Antibody Fv variants against a bacterial putative inner membrane protein

The target is a putative inner membrane protein from bacteria, possibly a single domain of it: MTTPCFRYQWDAAKALANRRKHGVSFDVAVGVFRDPLALTIADPAHSETEERWITLGVVPETGLLVVVHTWAEWSENEIDVRMISARRASRREQRDYEGGDL

The starting Fv, with each chain numbered sequentially: VH: QVQLVESGGGVVRPGRSLRLSCAASGFDIGDYDMNWVRQAPGKGLEWVAYILELAGKAYYRDSVKGRFTISRDDSKNTLYLQMNSLRTEDTAVYYCARSGPVSDDDDDNDNVMDVWGLGTTVTVSS VL: DIVMTQSPLSLSVTPGEPASISCRSSQSLLDKYGDEDLDWYLQKPGHSPQLLIYLASNRASGVPDRFSGSGSGTEYTLKISRVEAEDVGVYYCMQDLKNSLTFGQGTKLEIK

All structures and binding outcomes here are computed predictions, not measurements.

1. The first design puts tyrosine in place of heavy-chain Asp110, a CDR-H3 residue with no stable contact to the target. The change seems to help predicted binding, and this becomes the baseline. The tyrosine lies against target Arg91, which also gains a hydrogen bond from heavy-chain Asn109 and trades salt bridges with light-chain Asp39 and Asp96 for one with light-chain Asp31. An aromatic ring probably offers the long, flat-tipped arginine a surface that aspartate cannot.

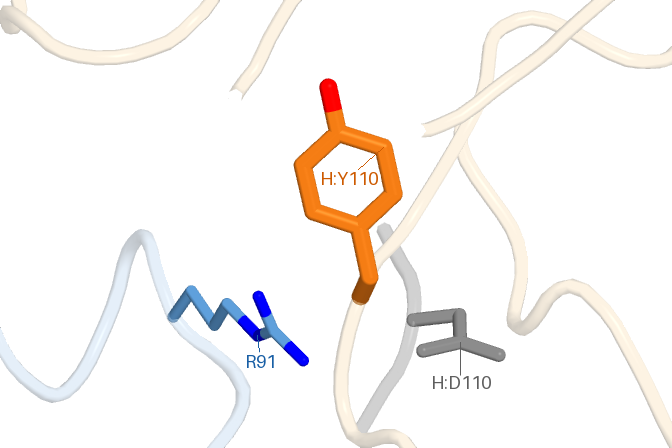
Tyrosine (orange) in place of heavy-chain Asp110 (gray), with target Arg91 (blue). Each close-up shows one of several predicted models, with close polar atoms joined by dashes; the discussion ignores those that don't recur across predictions.

2. Serine goes in place of heavy-chain Asn111 (CDR-H3) and valine in place of light-chain Leu55 (CDR-L2). The old residues graze target Ser90 and Arg91, respectively. Predicted affinity, set against the baseline, comes out behind. The serine makes a backbone hydrogen bond with target Arg91 and the valine still only grazes it. That arginine loses its contacts with heavy-chain Asn109 and Tyr110 and light-chain Asp31, a plausible cost that cannot be assigned to either mutation alone.

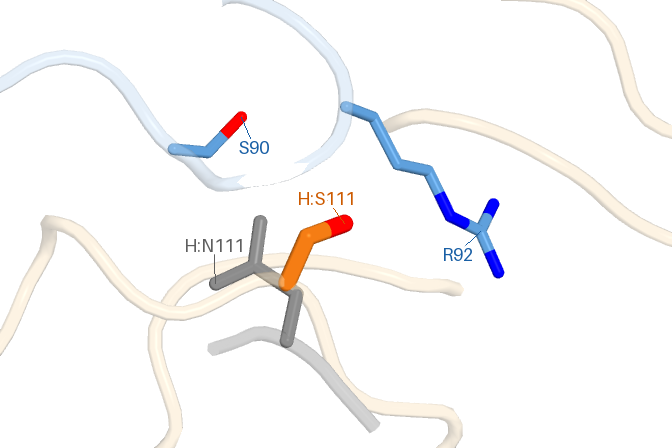
Serine in place of heavy-chain Asn111, with target Ser90 and Arg92.

3. Next is glutamate in place of heavy-chain Asp106, a CDR-H3 residue that touches and hydrogen-bonds to target His22. The call here is that predicted binding is flat, so the baseline stays. The longer acid rests against target Gly23 instead, suggesting that this particular histidine contact is dispensable.

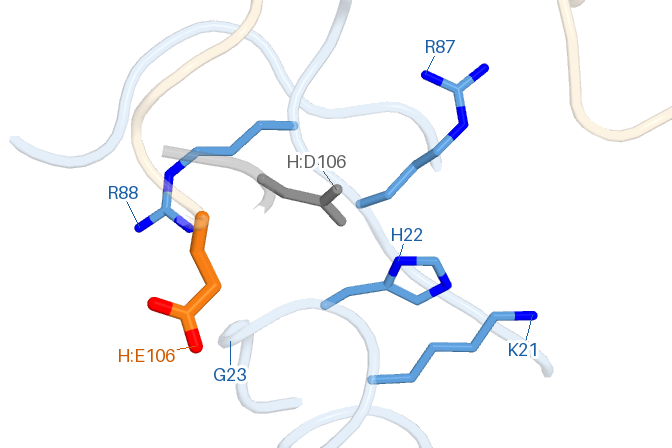
Glutamate in place of heavy-chain Asp106, with target Lys21, His22, Gly23, Arg87 and Arg88.

4. This design has lysine in place of heavy-chain Ser99, which brushes target Arg92 from CDR-H3. In silico, the mutation should lower affinity sharply. The lysine brings its positive charge close to that arginine, which loses its hydrogen bond with heavy-chain Asn35. Charge repulsion is the likely problem.

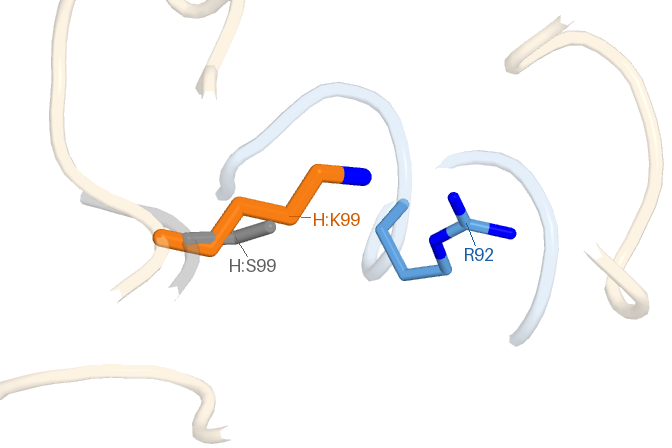
Lysine in place of heavy-chain Ser99, with target Arg92.

5. In CDR-H1, tryptophan goes in place of heavy-chain Asp33, which sits near another acid, target Glu93. The change seems to hurt predicted binding badly. The complex cannot be modelled reliably, so there are no new contacts to explain the result. The large ring may simply not fit.

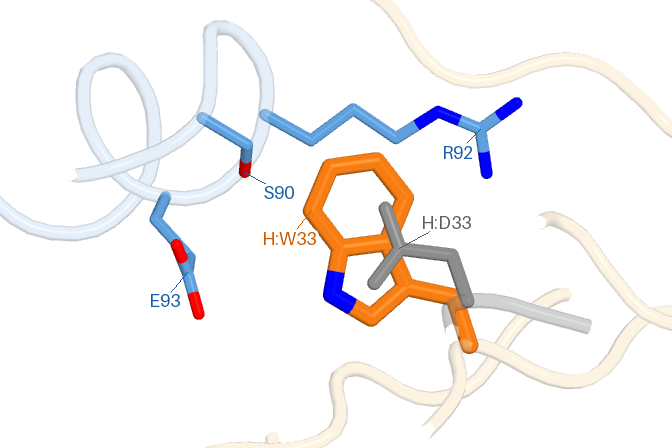
Tryptophan in place of heavy-chain Asp33, with target Ser90, Arg92 and Glu93.

6. Serine in place of heavy-chain Asp108 (CDR-H3) comes with histidine in place of light-chain Asn99 (CDR-L3). The aspartate hardly reaches target Arg91, while the asparagine touches and hydrogen-bonds to target Arg95. Modelled affinity comes out ahead of the baseline, and both mutations are carried forward. The serine makes a backbone hydrogen bond with target Arg91, and the histidine lies against target Arg92 and Arg95 while hydrogen-bonding to target Asp96. Heavy-chain Asp33 also gains a salt bridge to target Arg92. Fuller coverage of this target helix may explain the gain, though the credit cannot be divided.

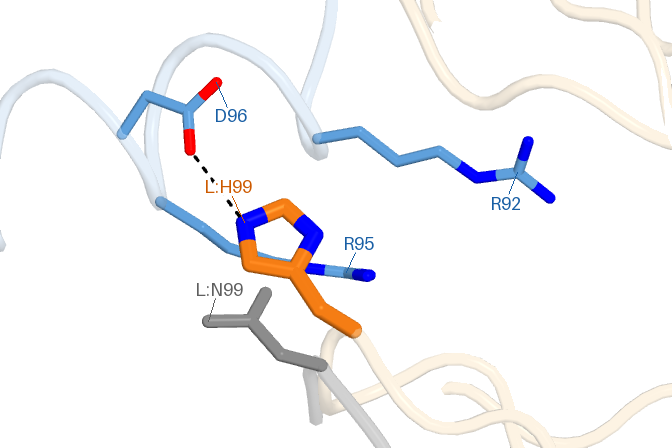
Histidine in place of light-chain Asn99, with target Arg92, Arg95 and Asp96.

7. CDR-H3 takes tyrosine in place of heavy-chain Asn109 and alanine in place of heavy-chain Val112. The asparagine touches target Ser90 and shares a backbone-to-backbone hydrogen bond with target Arg91, whereas the valine has no lasting contact. The prediction is that binding is far down. Neither new residue engages the target consistently, and heavy-chain Asp33 loses its salt bridge to target Arg92. Losing the asparagine's contacts could be responsible, but the alanine might also alter the loop.

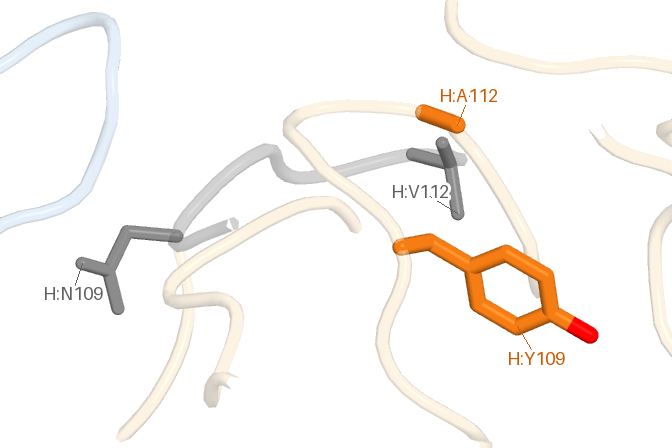
Tyrosine in place of heavy-chain Asn109 and alanine in place of heavy-chain Val112, with the old binder overlaid on the new pose.

8. Here tryptophan in place of heavy-chain Ser108 is paired with tyrosine in place of light-chain Asp31 (CDR-L1). Both old residues engage target Arg91, the serine through a backbone hydrogen bond and the aspartate through a salt bridge. By computation, the pair should lower affinity greatly. The tryptophan settles against target Arg88, while the tyrosine touches target Gln94 and Arg95 and hydrogen-bonds to target Glu98. The added packing apparently fails to repay two lost polar contacts.

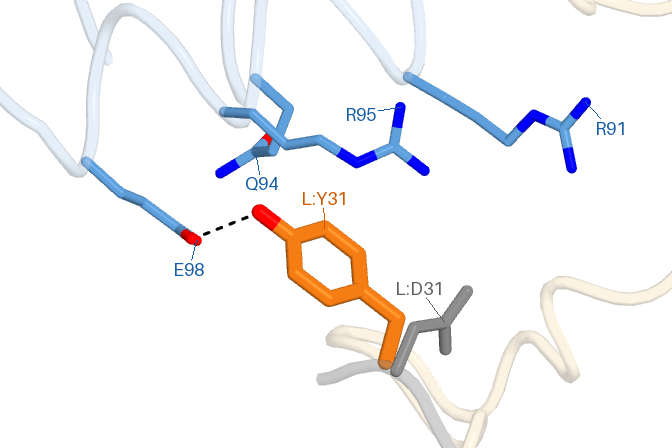
Tyrosine in place of light-chain Asp31, with target Arg91, Gln94, Arg95 and Glu98.

9. Aspartate goes in place of light-chain His99, which contacts target Arg92, Arg95 and Asp96. The change seems to hurt modelled binding. The aspartate forms a salt bridge with target Arg95 but gives up the ring's packing and its hydrogen bond to target Asp96. A side chain that can serve both the arginines and their acidic neighbour probably suits this spot better than a simple negative charge.

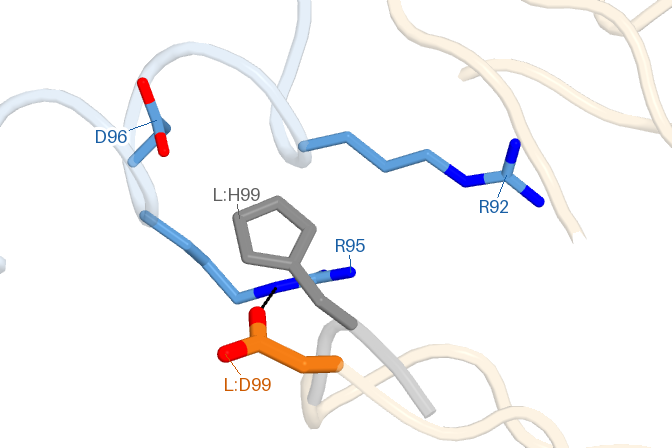
Aspartate in place of light-chain His99, with target Arg92, Arg95 and Asp96.

10. This design puts aspartate in place of heavy-chain Tyr110, whose ring rests on target Arg91. Its predicted affinity comes out far behind the baseline. The aspartate finds no steady partner, and heavy-chain Ser108 and Asn109 both lose their backbone hydrogen bonds with that arginine. This suggests that the ring also helps hold the neighbouring loop against the target.

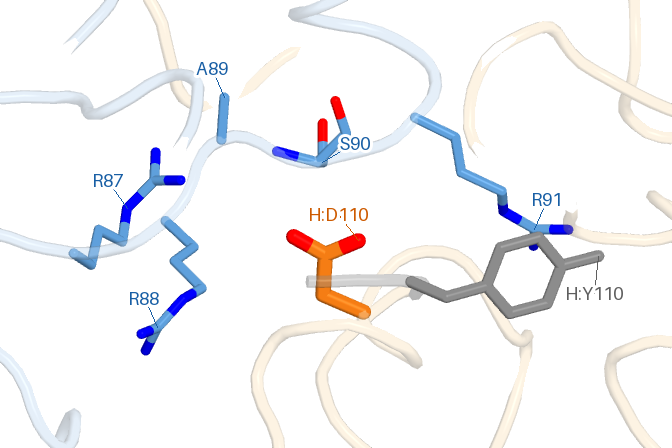
Aspartate in place of heavy-chain Tyr110, with target Arg87 through Arg91 and the old binder overlaid on the new pose.

11. Glutamine in place of heavy-chain Asn111 accompanies aspartate in place of light-chain Tyr33 (CDR-L1). The asparagine skims target Ser90 and Arg92, and the tyrosine lies against target Arg91 and hydrogen-bonds to target Gln94. The call for this pair is that predicted binding is down. The glutamine touches target Ser90 and makes a backbone hydrogen bond with target Arg91, but the aspartate has no stable contact. The missing ring may be the larger cost, although neither mutation is tested alone.

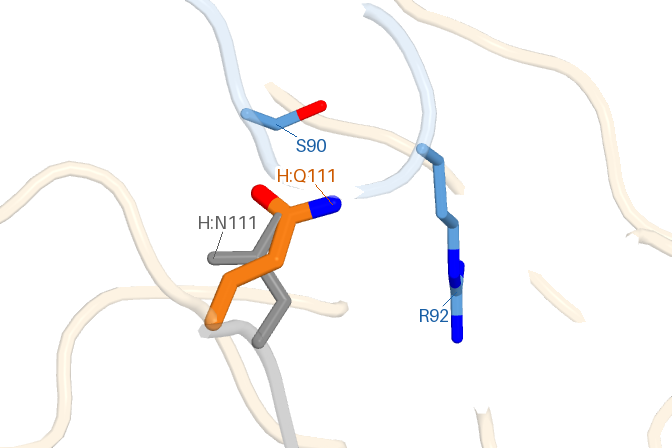
Glutamine in place of heavy-chain Asn111, with target Ser90 and Arg92.

12. Now proline goes in place of light-chain Asp31, a salt-bridge partner of target Arg91. In silico, this should lower affinity steeply. The proline touches target Arg95 instead, and heavy-chain Ser99 and Ser108 lose their hydrogen bonds with target Arg92 and Arg91, respectively. Together with design 8, this points to a need for the acid, though proline may also distort the loop.

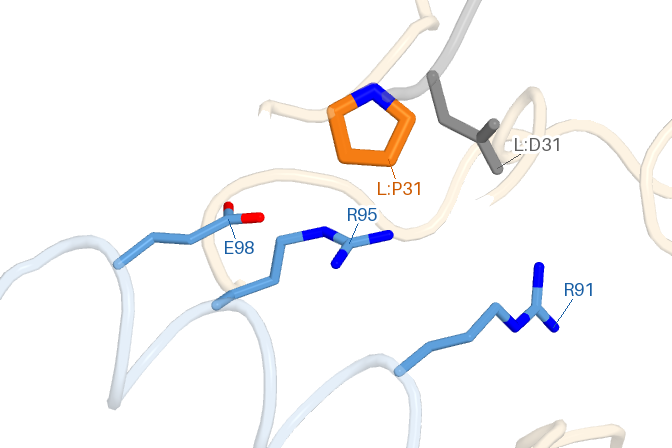
Proline in place of light-chain Asp31, with target Arg91, Arg95 and Glu98.

13. In CDR-H2, tyrosine goes in place of heavy-chain Lys57, which leans on target Leu102. The mutation seems to hurt predicted binding. The ring meets target Ile41 instead, and light-chain His99 loses its packing against target Arg92. A flexible, positive side chain may better suit the acidic end of the target sequence, but the contacts do not settle this.

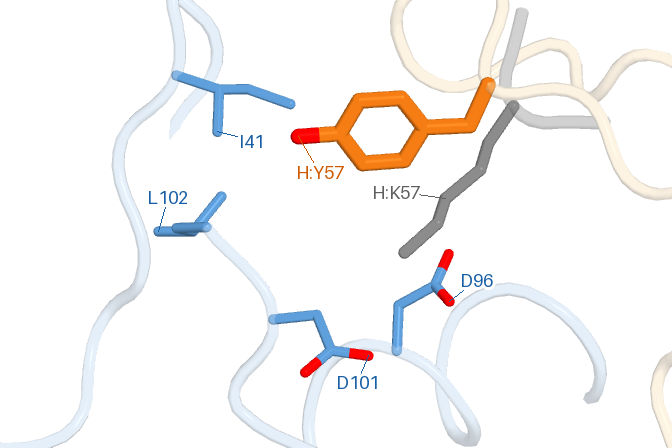
Tyrosine in place of heavy-chain Lys57, with target Ile41, Asp96, Asp101 and Leu102.

14. This design combines tryptophan in place of heavy-chain Tyr50 (CDR-H2) with glutamate in place of light-chain Leu97 (CDR-L3). The tyrosine rests against target Arg92, and the leucine makes a backbone hydrogen bond with target Arg95. Computed affinity comes out far behind the baseline. The tryptophan keeps the contact with target Arg92, but the glutamate only grazes target Arg95, and light-chain His99 stops packing against both. Either mutation could be disturbing the fit around these arginines.

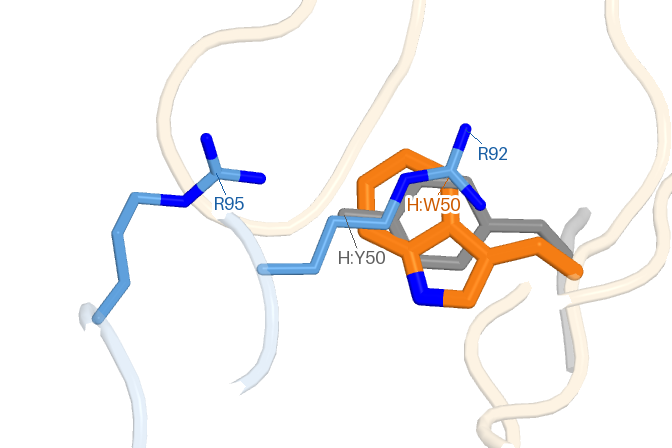
Tryptophan in place of heavy-chain Tyr50, with target Arg92 and Arg95.

15. Glutamate goes in place of light-chain Leu101, a CDR-L3 residue in faint contact with target Arg92. The prediction is that binding is down. The glutamate does form a salt bridge with that arginine, so the contacts alone do not explain the drop. Stripping water from the new charge may cost more than the pairing returns.

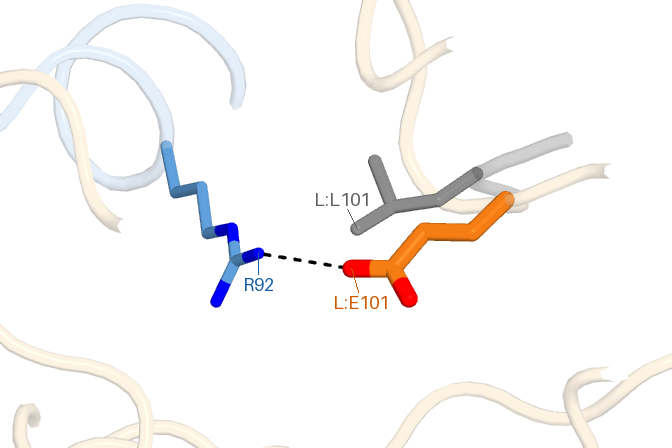
Glutamate in place of light-chain Leu101, with target Arg92.

16. Next comes tyrosine in place of light-chain Leu97, which has a backbone hydrogen bond with target Arg95. By computation, this should not alter affinity appreciably, and the baseline keeps leucine. The tyrosine makes the same bond, as might be expected for a contact that does not use this residue's side chain.

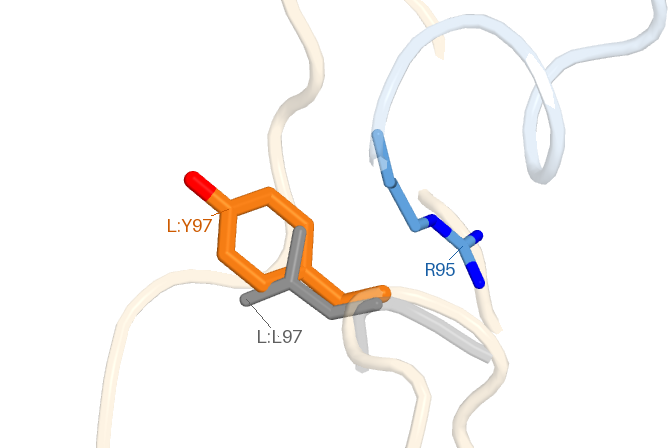
Tyrosine in place of light-chain Leu97, with target Arg95.

17. Here glutamate goes in place of heavy-chain Tyr110, the ring alongside target Arg91. The change seems to hurt modelled binding severely. The glutamate makes no lasting contact, and heavy-chain Ser108 loses its backbone hydrogen bond with that arginine. Since both acids fare poorly here, the position appears to reward packing more than opposite charge.

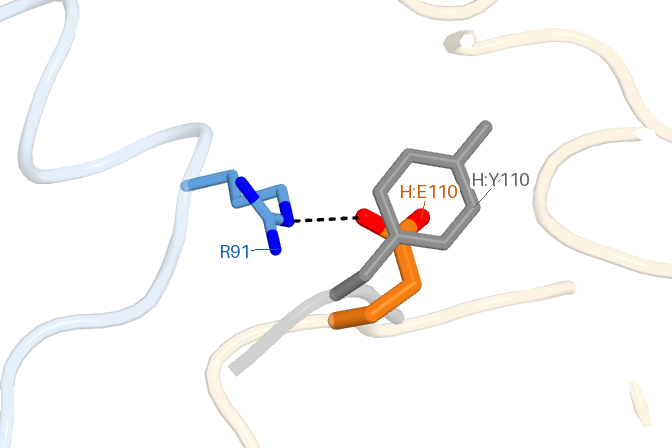
Glutamate in place of heavy-chain Tyr110, with target Arg91.

18. Proline goes in place of heavy-chain Glu53, a CDR-H2 residue that touches and forms a salt bridge with target Arg87 while sitting near target Glu93. Predicted affinity comes out ahead, making this the new baseline. The proline fits against both target residues, and heavy-chain Asp28 gains a salt bridge to target Lys21. Relieving repulsion between the two glutamates, and perhaps stiffening the loop, likely outweighs the lost charge pair.

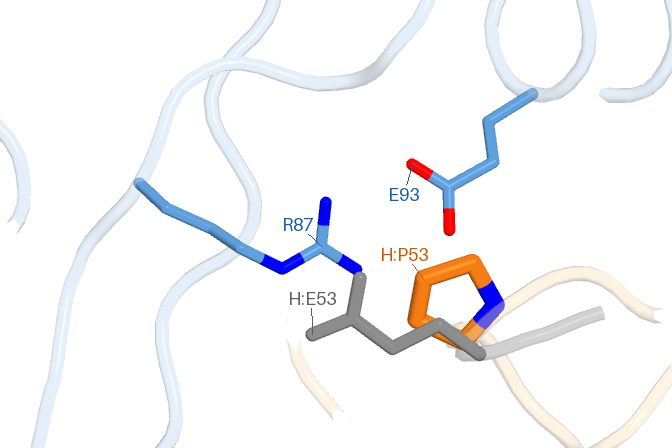
Proline in place of heavy-chain Glu53, with target Arg87 and Glu93.

Design 18 is the best overall, carrying heavy-chain Pro53, Ser108 and Tyr110 and light-chain His99. It is predicted to bind far better than the start, with moderate confidence in the modelled interface.

Its sequence is: VH: QVQLVESGGGVVRPGRSLRLSCAASGFDIGDYDMNWVRQAPGKGLEWVAYILPLAGKAYYRDSVKGRFTISRDDSKNTLYLQMNSLRTEDTAVYYCARSGPVSDDDDSNYNVMDVWGLGTTVTVSS VL: DIVMTQSPLSLSVTPGEPASISCRSSQSLLDKYGDEDLDWYLQKPGHSPQLLIYLASNRASGVPDRFSGSGSGTEYTLKISRVEAEDVGVYYCMQDLKHSLTFGQGTKLEIK

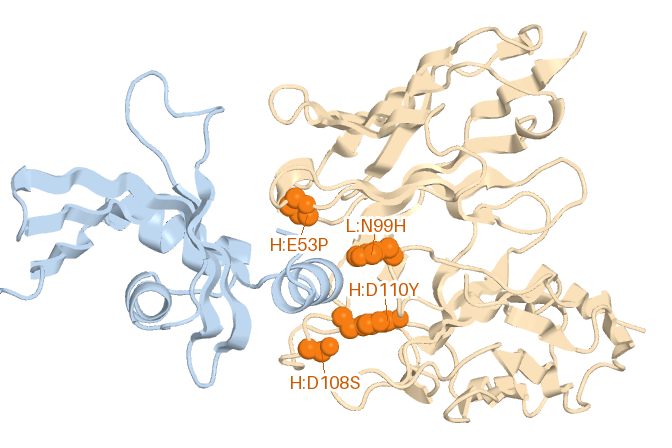
The whole final complex, with the target pale blue, the binder pale orange and the side chains that differ from the start as orange spheres.

The predictions favor a binder that surrounds the target helix bearing Arg91, Arg92 and Arg95 with a mix of rings and well-placed acids. For target Arg91, that means tyrosine at heavy-chain 110 and aspartate at light-chain 31. Heavy-chain Ser108 and Asn109 and light-chain Tyr33 also look worth keeping, though their evidence comes from paired mutations. Around target Arg92, Arg95 and Asp96, the models favor histidine at light-chain 99, aspartate at heavy-chain 33 and a small, neutral serine at heavy-chain 99, with heavy-chain Tyr50 and light-chain Asp96 supplying further contacts. Near target Glu93 they prefer an uncharged proline at heavy-chain 53, beside heavy-chain Leu54, which covers target Ile54, Leu56 and Leu102.

The predictions argue against a positive charge at heavy-chain 99, tryptophan at heavy-chain 33 and tyrosine at heavy-chain 57, while heavy-chain 106 tolerates glutamate and light-chain 97 tolerates tyrosine. They also discourage adding acids merely because the site is rich in arginine: at heavy-chain 110 and light-chain 99 and 101, acids lower predicted affinity, even where a new salt bridge forms.